Researcher: The target is an iron centre cytochrome C protein from Desulfurobacteriaceae, possibly just one domain of it.

Target sequence: MSNKRREFIVKSLIGTAGLVVGGLSGAAAAGSKKMEPPYPYKSIDPDMIAEKAYGYYLKGHCAYGVFASILDTLKESVGGPYLGIPGELFEFGRGGINGWGTICGTLNGAAAIISISCKGWKKVIDALYRWYEETPLPMYYPKHPAKYKGVFAASVATSPLCHISVMKWIEKTGFAYDSKARSERCARLTADVAKKTVELLNAYHKGTFKPVSAPGIYKTKMDCMTCHNMKVGSR

Starting minibinder, 84 residues: SFKEAIREAEAEMERLAKENPDNKDAQVVAANHAQYVKEIRSGESAEILDDDYDLSKEEKEAVVRFMLKKQLEKARSIIERSKQ

Backbone model:
Amino acid sequence: MSNKRREFIVKSLIGTAGLVVGGLSGAAAAGSKKMEPPYPYKSIDPDMIAEKAYGYYLKGHCAYGVFASILDTLKESVGGPYLGIPGELFEFGRGGINGWGTICGTLNGAAAIISISCKGWKKVIDALYRWYEETPLPMYYPKHPAKYKGVFAASVATSPLCHISVMKWIEKTGFAYDSKARSERCARLTADVAKKTVELLNAYHKGTFKPVSAPGIYKTKMDCMTCHNMKVGSR
Amino acid sequence: SFKEAIREAEAEMERLAKENPDNKDAQVVAANHAQYVKEIRSGESAEILDDDYDLSKEEKEAVVRFMLKKQLEKARSIIERSKQ
Repeated sequence: MSNKRREFIVKSLIGTAGLVVGGLSGAAAAGSKKMEPPYPYKSIDPDMIAEKAYGYYLKGHCAYGVFASILDTLKESVGGPYLGIPGELFEFGRGGINGWGTICGTLNGAAAIISISCKGWKKVIDALYRWYEETPLPMYYPKHPAKYKGVFAASVATSPLCHISVMKWIEKTGFAYDSKARSERCARLTADVAKKTVELLNAYHKGTFKPVSAPGIYKTKMDCMTCHNMKVGSR
Repeated sequence: SFKEAIREAEAEMERLAKENPDNKDAQVVAANHAQYVKEIRSGESAEILDDDYDLSKEEKEAVVRFMLKKQLEKARSIIERSKQ
């Protein structure tokens, strides 16, 4: 290491320390409080995130796959508030929350990352959940399928519930729940949901996001007035 | 036994496929079943169940028996519909 590099490092540290001391009166005394959500967001390439989320599924399954892939990308592009969030927070979301067959892990992980990166998260979640339950999925095909190389039919989940989503796919395709094909379907679904999540977040932050009405055609979102044909002032 | 249940499901699916050689959808289900049997025997089915669940050996075998039954039911349903 040359003397010029050592001298540069020392000068950078002295300059940084000087600026920090000059601006630290409140933050240093208070022990550095974390920024409150929503955190800053930078646009993410949807095709890149699909590939990344597919790979993350192989480590921690569907909820981790969506949540941690987007989180790690924001750690790199934004830093700051995202750095303190462990991606492993959502490993529990597998199997519709620890095998309970409730909310699909992909949607659970997506809702979490949307909620911390987007002021309008209620409308973004509505758009994602309607798309999920109404769209034939998966659509993603990886360059190198890890679990099953074949092509299989897409299915319409009709619900955000893991048990129903998987059941619809099994009934359509005839694969067993504990098959490599089912595991691959969930990996590809993870890629699809991460991609759609990023498309919605990019559009939101660009000002081009278009909200959807909810509930959708399967009436899975609670809406007392619409689903039960209630009238204001009825007894 | 569990191994006997697998062999019985295999034999039945092979019979259904052999008796319906022109039914392409039934042939697909039979091929998927044969691949699933390979994954059961290799231990890959059990690994996948372990990813999502904390099941005993006996509970994993019950899931596998159920899934084998569901594949047979699907093949029979496809064949029955082709006669209508």

Where does it sit?

Modeller: Mainly along the target's loop from G174 to S179 and the helical K180 after it, with further contacts around H61, R94 and E171. Binder helices 2, 3 and 4 supply most of the interface. Every structure and binding outcome here is a computed estimate, with nothing measured. We compare each mutant with the template, meaning the best design so far.

Researcher: Take the binder mutations I48→W and M67→I. In helix 3, I48 rests against the target's D178, S179 and K180, while M67 in helix 4 covers A176 and Y177.

Modeller: This mutant is much less likely to bind, by the model, so the starting design remains the template. No reliable pose emerges. Tryptophan may crowd the loop, or branched isoleucine may fit poorly where flexible methionine lies.

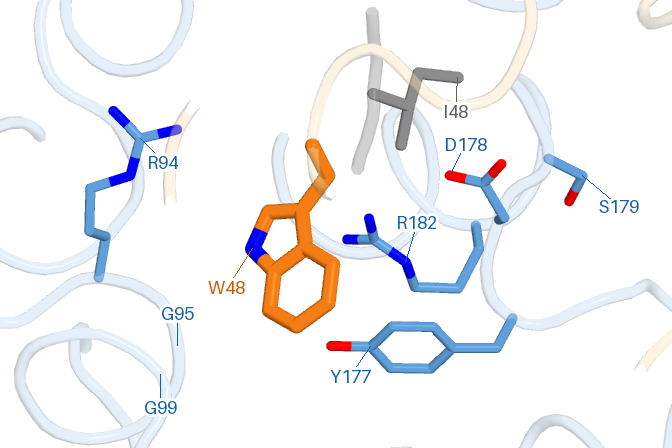
Close-up of I48→W near target Y177, D178 and S179, with the old side chain gray, the new one orange and target residues blue. Here and below, any dashes link polar atoms that lie close in one sampled model; only those that persist from model to model count as bonds in the text.

Researcher: What about E39→D with Y53→N? E39, in helix 2, lies against the target's K180 and hydrogen-bonds to its backbone. Y53, in a binder loop, touches target Y177.

Modeller: We expect a far weaker binder, and the model cannot place it with confidence. Shortening the acid and removing an aromatic ring could each be costly.

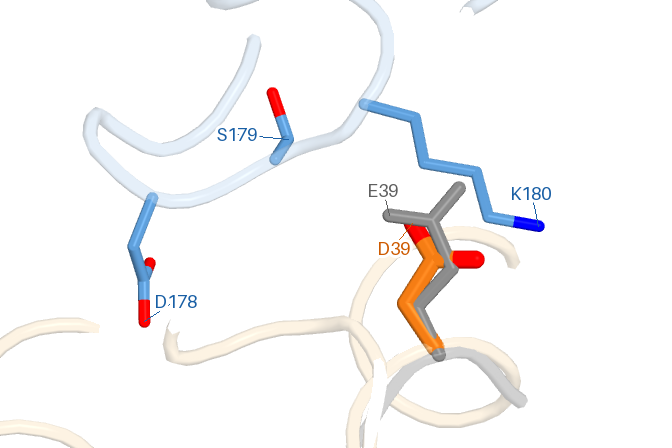
Close-up of E39→D with target D178, S179 and K180.

Researcher: And E44→P with D52→N, both in helix 3? E44 forms a salt bridge with target K180, and D52 hydrogen-bonds to target Y177.

Modeller: By the model, binding becomes much less likely. P44 has no lasting contact, and N52 lies against the target's R94 and G99. The binder also loses the bond from S45 to D178 and the contact from I48 to K180. Proline removes a charge and can distort a helix, which may explain those wider losses.

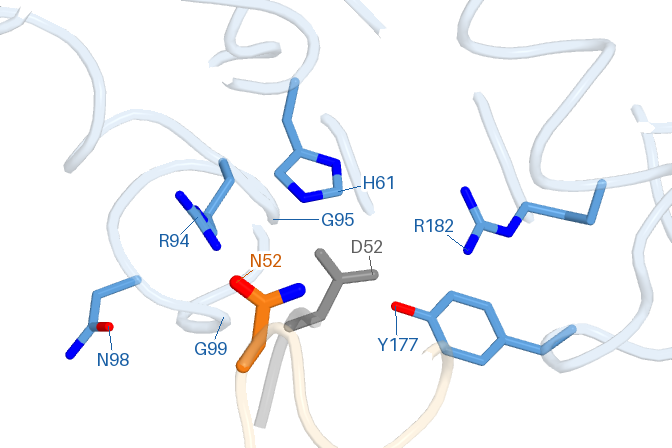
Close-up of D52→N with target R94, G99 and Y177.

Researcher: Consider Y36→W and L49→K. From helix 2, Y36 covers the target's A176 and D178 and hydrogen-bonds to D178. L49, in helix 3, meets Y177 and D178.

Modeller: The mutant is expected to be a much weaker binder, with no dependable pose. Tryptophan lacks the tyrosine hydroxyl, and lysine puts a charge in a probably sheltered spot. Either could be responsible.

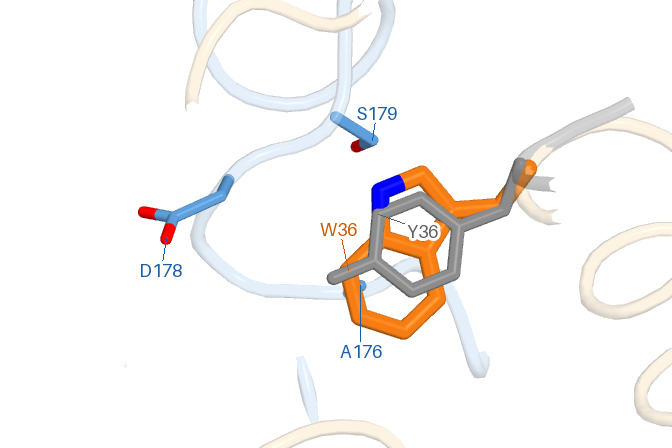
Close-up of Y36→W with target A176, D178 and S179.

Researcher: How do S45→H and M67→Q fare? S45, in helix 3, hydrogen-bonds to target D178, and M67 lies over A176 and Y177.

Modeller: This one is expected to be a stronger binder and becomes the template. H45 keeps the bond to D178 while also resting against it. Q67 retains methionine's contacts and adds a hydrogen bond to the Y177 backbone, and binder D52 now bonds to the backbone of target G95. Glutamine plausibly suits an exposed loop because it offers similar reach with a polar tip, though the credit cannot be divided between the mutations.

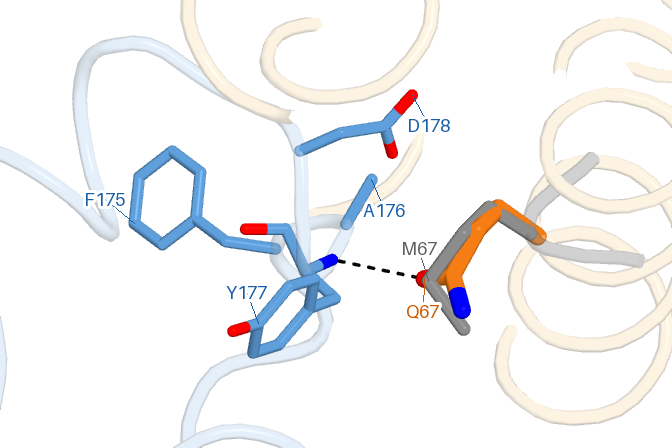
Close-up of M67→Q with target A176, Y177 and D178.

Researcher: What happens with V28→M and Q35→E? Both are in helix 2, and neither old residue keeps contact with the target.

Modeller: It is about as likely to bind, by the model, so the template stands. M28 reaches target T173, E35 stays unengaged, and binder D52 picks up a bond to Y177. An extra contact at the rim seems to add little.

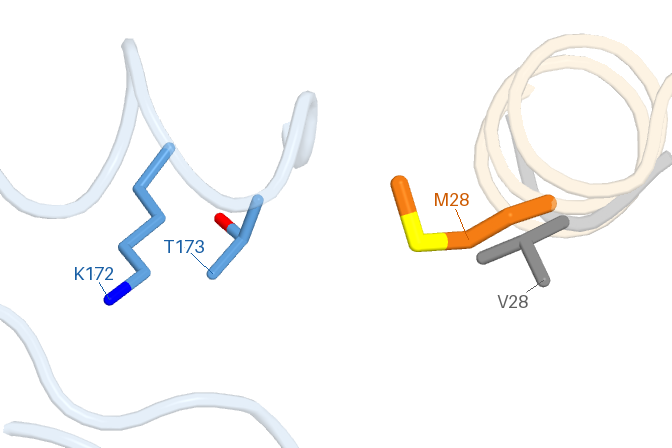
Close-up of V28→M with target K172 and T173.

Researcher: Take D52→E with V63→F. D52 now sits against the target's R94 and G95, bonding to the G95 backbone. V63, in helix 4, only grazes D178.

Modeller: A much weaker binder is expected. E52 shifts to H61, bonds to Y177 and forms a salt bridge with R182, while F63 meets Y177 and D178. But the binder's L49 and Q67 no longer nestle against Y177, and Y53 loses a contact with G99. The new interactions seem to come at the expense of the existing fit.

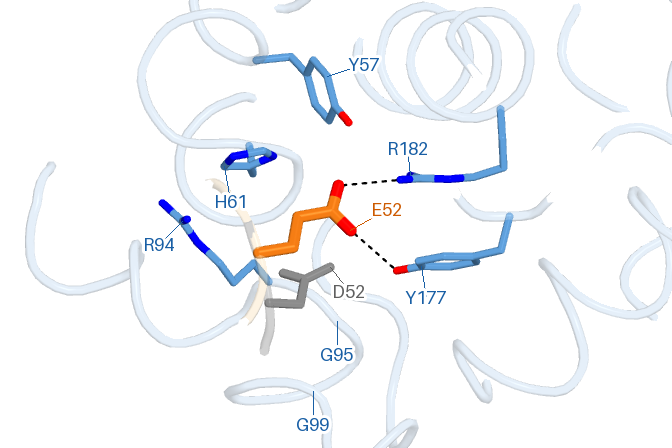
Close-up of D52→E with target H61, G95, Y177 and R182.

Researcher: And Q67→L with Q71→T, in helix 4? Q67 covers the target's A176 and Y177, bonding to the Y177 backbone, and Q71 bonds to the G174 backbone.

Modeller: The model makes this mutant far less likely to bind. L67 moves to D178 and T71 to A176, and both backbone bonds disappear. Binder E47 gains a salt bridge with target K147, but H45 loses its D178 bond and I48 leaves S179 and K180. The glutamines probably help hold the binder in register along the loop.

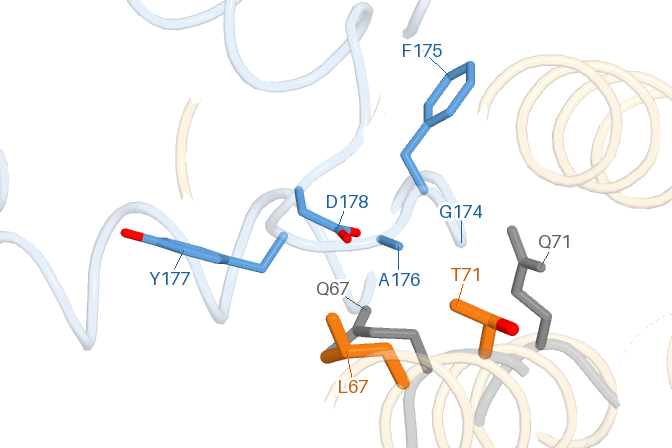
Close-up of Q67→L and Q71→T with target G174, A176, Y177 and D178.

Researcher: What about Y53→F and V64→T? Y53 lies against the target's G99 and Y177, and V64, in helix 4, brushes D178.

Modeller: The mutant is more likely to bind, by the model, and takes over as the template. F53 keeps both contacts, so the hydroxyl looks dispensable. T64 hydrogen-bonds to D178, while H45 gives up its own bond there. Binder Y36 gains contact with S179, and D52 bonds to Y177 but leaves R94. Threonine may help by offering the acid a hydroxyl within valine's shape, although neither mutation appears alone.

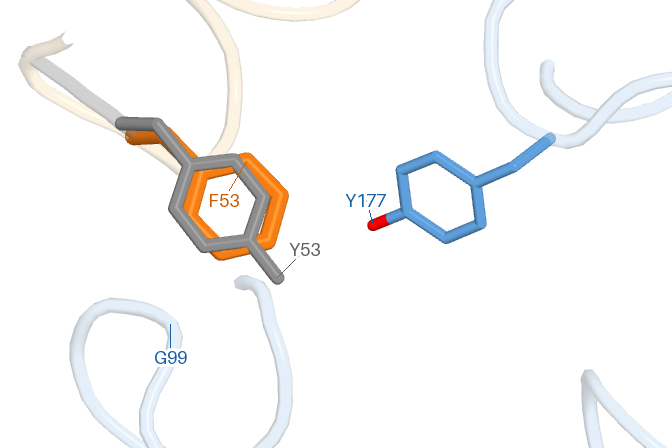
Close-up of Y53→F with target G99 and Y177.

Researcher: Suppose we pair Q35→E with V63→F. In this template, neither Q35 nor V63 touches the target consistently.

Modeller: The expected binding is essentially unchanged, and we keep the template. F63 lies against target Y177 and D178, and E35 still finds no partner. Since phenylalanine is tolerated here, D52→E is the likelier cause of the earlier drop, though the template has changed since.

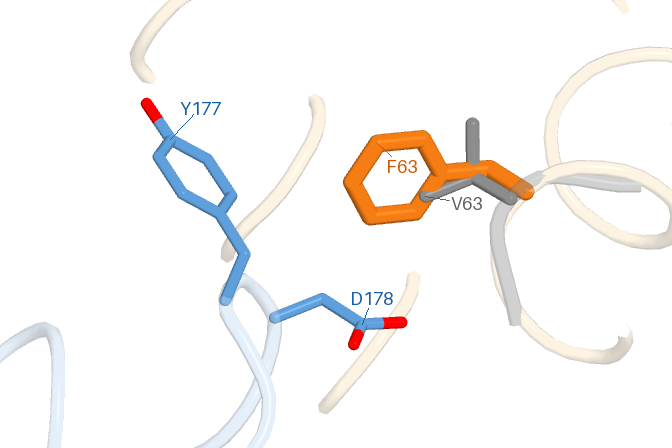
Close-up of V63→F with target Y177 and D178.

Researcher: How about L49→I and F53→G? L49 touches the target's Y177 and D178, and F53 touches G99 and Y177.

Modeller: That is expected to be a far weaker binder. I49 keeps only D178, and G53 makes no stable contact. Nearby, binder D51 loses its hold on H61 and R94, and D52 loses its G95 bond. Stripping nonpolar cover from Y177 and loosening the binder's loop may unsettle this whole stretch.

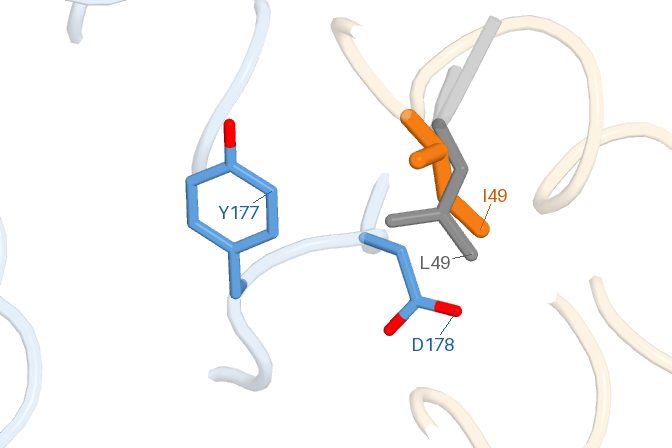
Close-up of L49→I with target Y177 and D178.

Researcher: Consider D51→T and K74→N. D51, in helix 3, touches target H61 and bonds to R94 through its own backbone. K74, in helix 4, lies against G174 and bonds to the E171 backbone.

Modeller: Binding is less likely, by the model. T51 keeps H61 but loses the R94 bond, and N74 hardly reaches G174. Asparagine is probably too short to replace lysine, so both ends of the interface give something up.

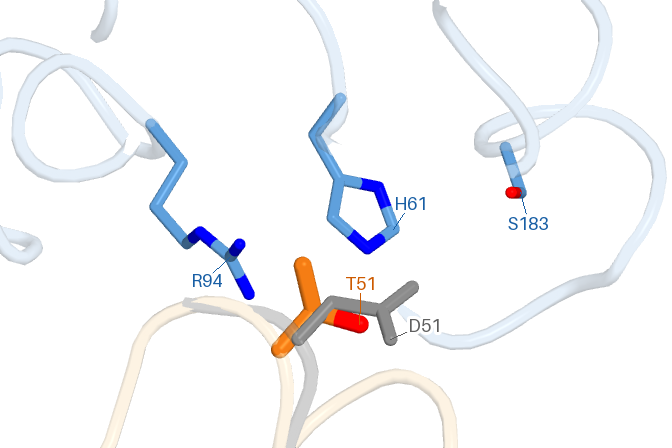
Close-up of D51→T with target H61, R94 and S183.

Researcher: And E39→D with E44→W? Both glutamates engage target K180, E39 at its backbone and E44 through a salt bridge.

Modeller: We expect a much weaker binder. D39 forms a salt bridge with K180 but lacks the backbone bond, and W44 rests against K147 and K180. A relocated salt bridge apparently cannot replace the original arrangement, though tryptophan's bulk may also matter.

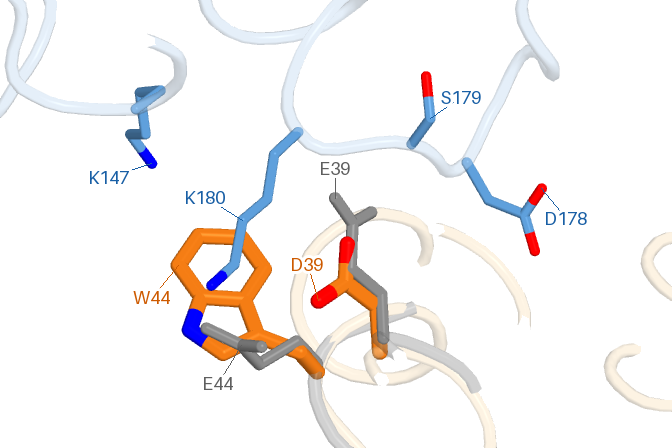
Close-up of E39→D and E44→W with target K147 and K180.

Researcher: Take E39→Y and Q71→Y. The old residues hydrogen-bond to the target's backbone at K180 and G174, respectively.

Modeller: By the model, this mutant is far less likely to bind. Y39 touches S179 and K180 without the bond, while Y71 covers F175 and A176 and bonds to the A176 backbone instead. Binder Y36, Q67 and K74 lose contact with S179, Y177 and G174, respectively, suggesting that the rings displace their neighbours.

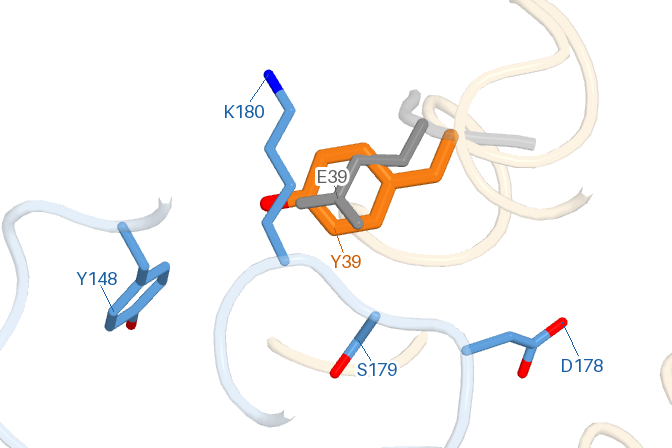
Close-up of E39→Y with target S179 and K180.

Researcher: What do H45→Y and D51→E do? H45 rests against target D178, while D51 touches H61 and makes its backbone bond to R94.

Modeller: They give what is expected to be a weaker binder. Y45 still meets D178. E51 keeps the old interactions, adding salt bridges with K147 and R182 and a hydrogen bond to S183. The contacts do not explain the decline.

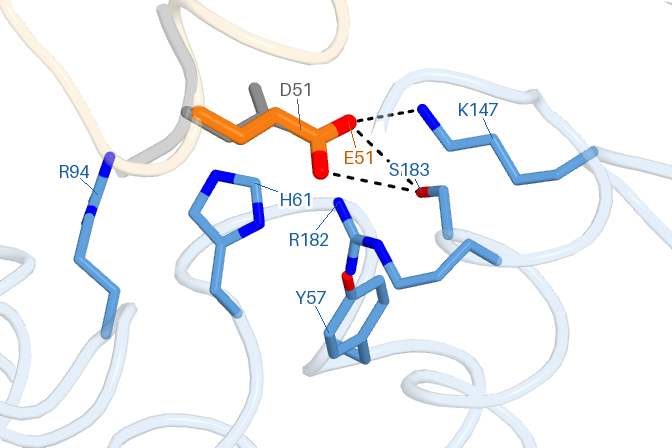
Close-up of D51→E with target H61, R94, K147, R182 and S183.

Researcher: What about E39→Q with Q71→L? Again, E39 bonds to the target's K180 backbone and Q71 to the G174 backbone.

Modeller: This pair is less likely to bind, by the model. Q39 preserves the glutamate's contacts, whereas L71 touches G174 with a side chain unable to hydrogen-bond. That missing bond is a plausible cause, as is the lost negative charge beside K180.

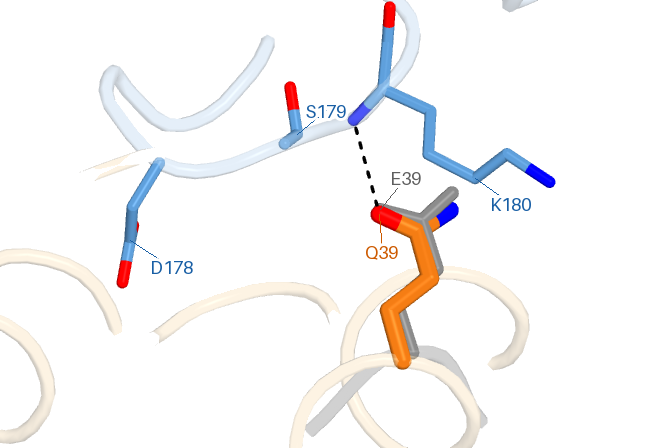
Close-up of E39→Q with target D178, S179 and K180.

Researcher: And H45→V with L49→Y? Both old residues touch target D178, and L49 also touches Y177.

Modeller: A far weaker binder is expected. V45 stays against D178, and Y49 hydrogen-bonds to it but leaves Y177. Binder D52 also loses its bonds to G95 and Y177. As with isoleucine, the loss of leucine's fit against Y177 may matter, although a second mutation accompanies it each time.

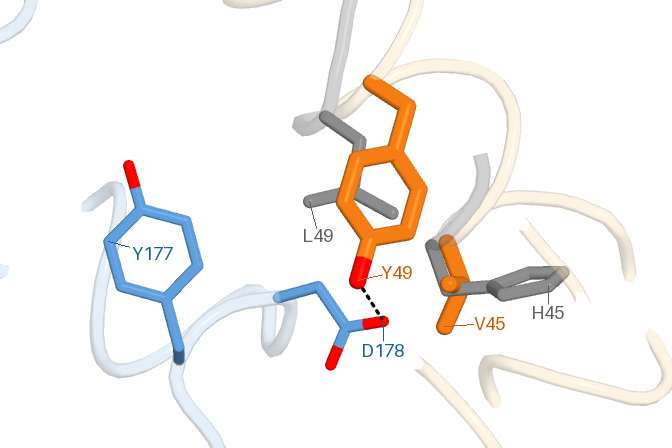
Close-up of L49→Y and H45→V with target Y177 and D178.

Researcher: Consider Y36→Q with E39→Q. Y36 spans the target's A176, D178 and S179 and bonds to D178, while E39 holds the K180 backbone.

Modeller: The mutant is much less likely to bind, by the model. Both glutamines keep the old contacts, and Q36 even adds a bond to the D178 backbone, so the contacts offer no explanation. E39→Q accompanies a milder decline when paired with Q71→L, which hints that tyrosine's broad, rigid ring matters at position 36.

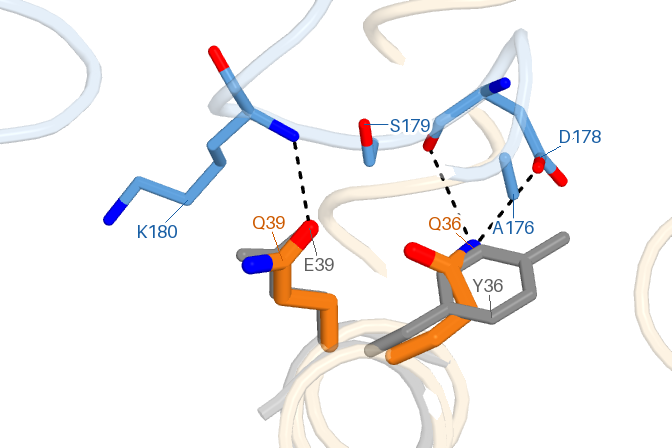
Close-up of Y36→Q and E39→Q with target A176, D178, S179 and K180.

Researcher: Which design comes out best overall?

Modeller: The template carrying S45→H, Y53→F, V64→T and M67→Q. Its interface is confidently predicted, and it is expected to be a much stronger binder than the starting design.

Final sequence: SFKEAIREAEAEMERLAKENPDNKDAQVVAANHAQYVKEIRSGEHAEILDDDFDLSKEEKEAVTRFQLKKQLEKARSIIERSKQ

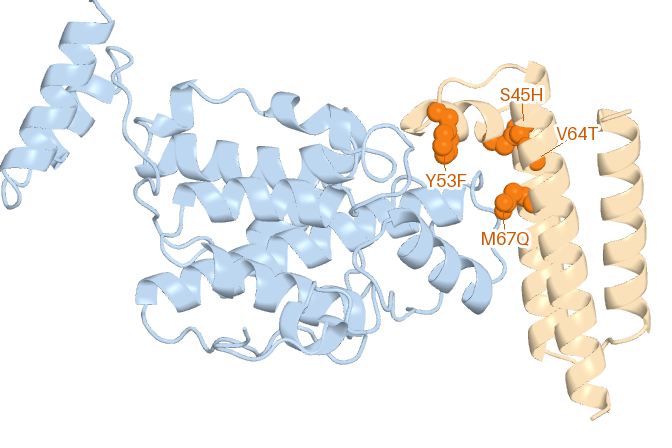
The whole final complex, with the target pale blue, the binder pale orange and side chains that differ from the start as orange spheres.

Researcher: So what does this target want from a binder?

Modeller: The predictions favor a close fit along its G174 to K180 stretch, with polar side chains reaching the backbone: binder Q67 to Y177, Q71 to G174, E39 to K180 and, just beyond, K74 to E171. Target Y177 suits nonpolar cover from L49 and F53. Target D178 suits hydroxyls from Y36 and T64, with H45 and I48 alongside, and K180 pairs with E44. Binder D51 and D52 hold the flank at H61, R94 and G95.

Because the mutations come in pairs, individual preferences are inferences. Still, the predictions argue against added bulk at 36, 48 or 49, losing the ring at 36 or 53, proline at 44, and giving up the backbone bonds. Extra contacts at 28 or 63 bring no evident gain, and new salt bridges do not guarantee one. The favored mutants keep the existing fit and add a well-placed hydrogen bond.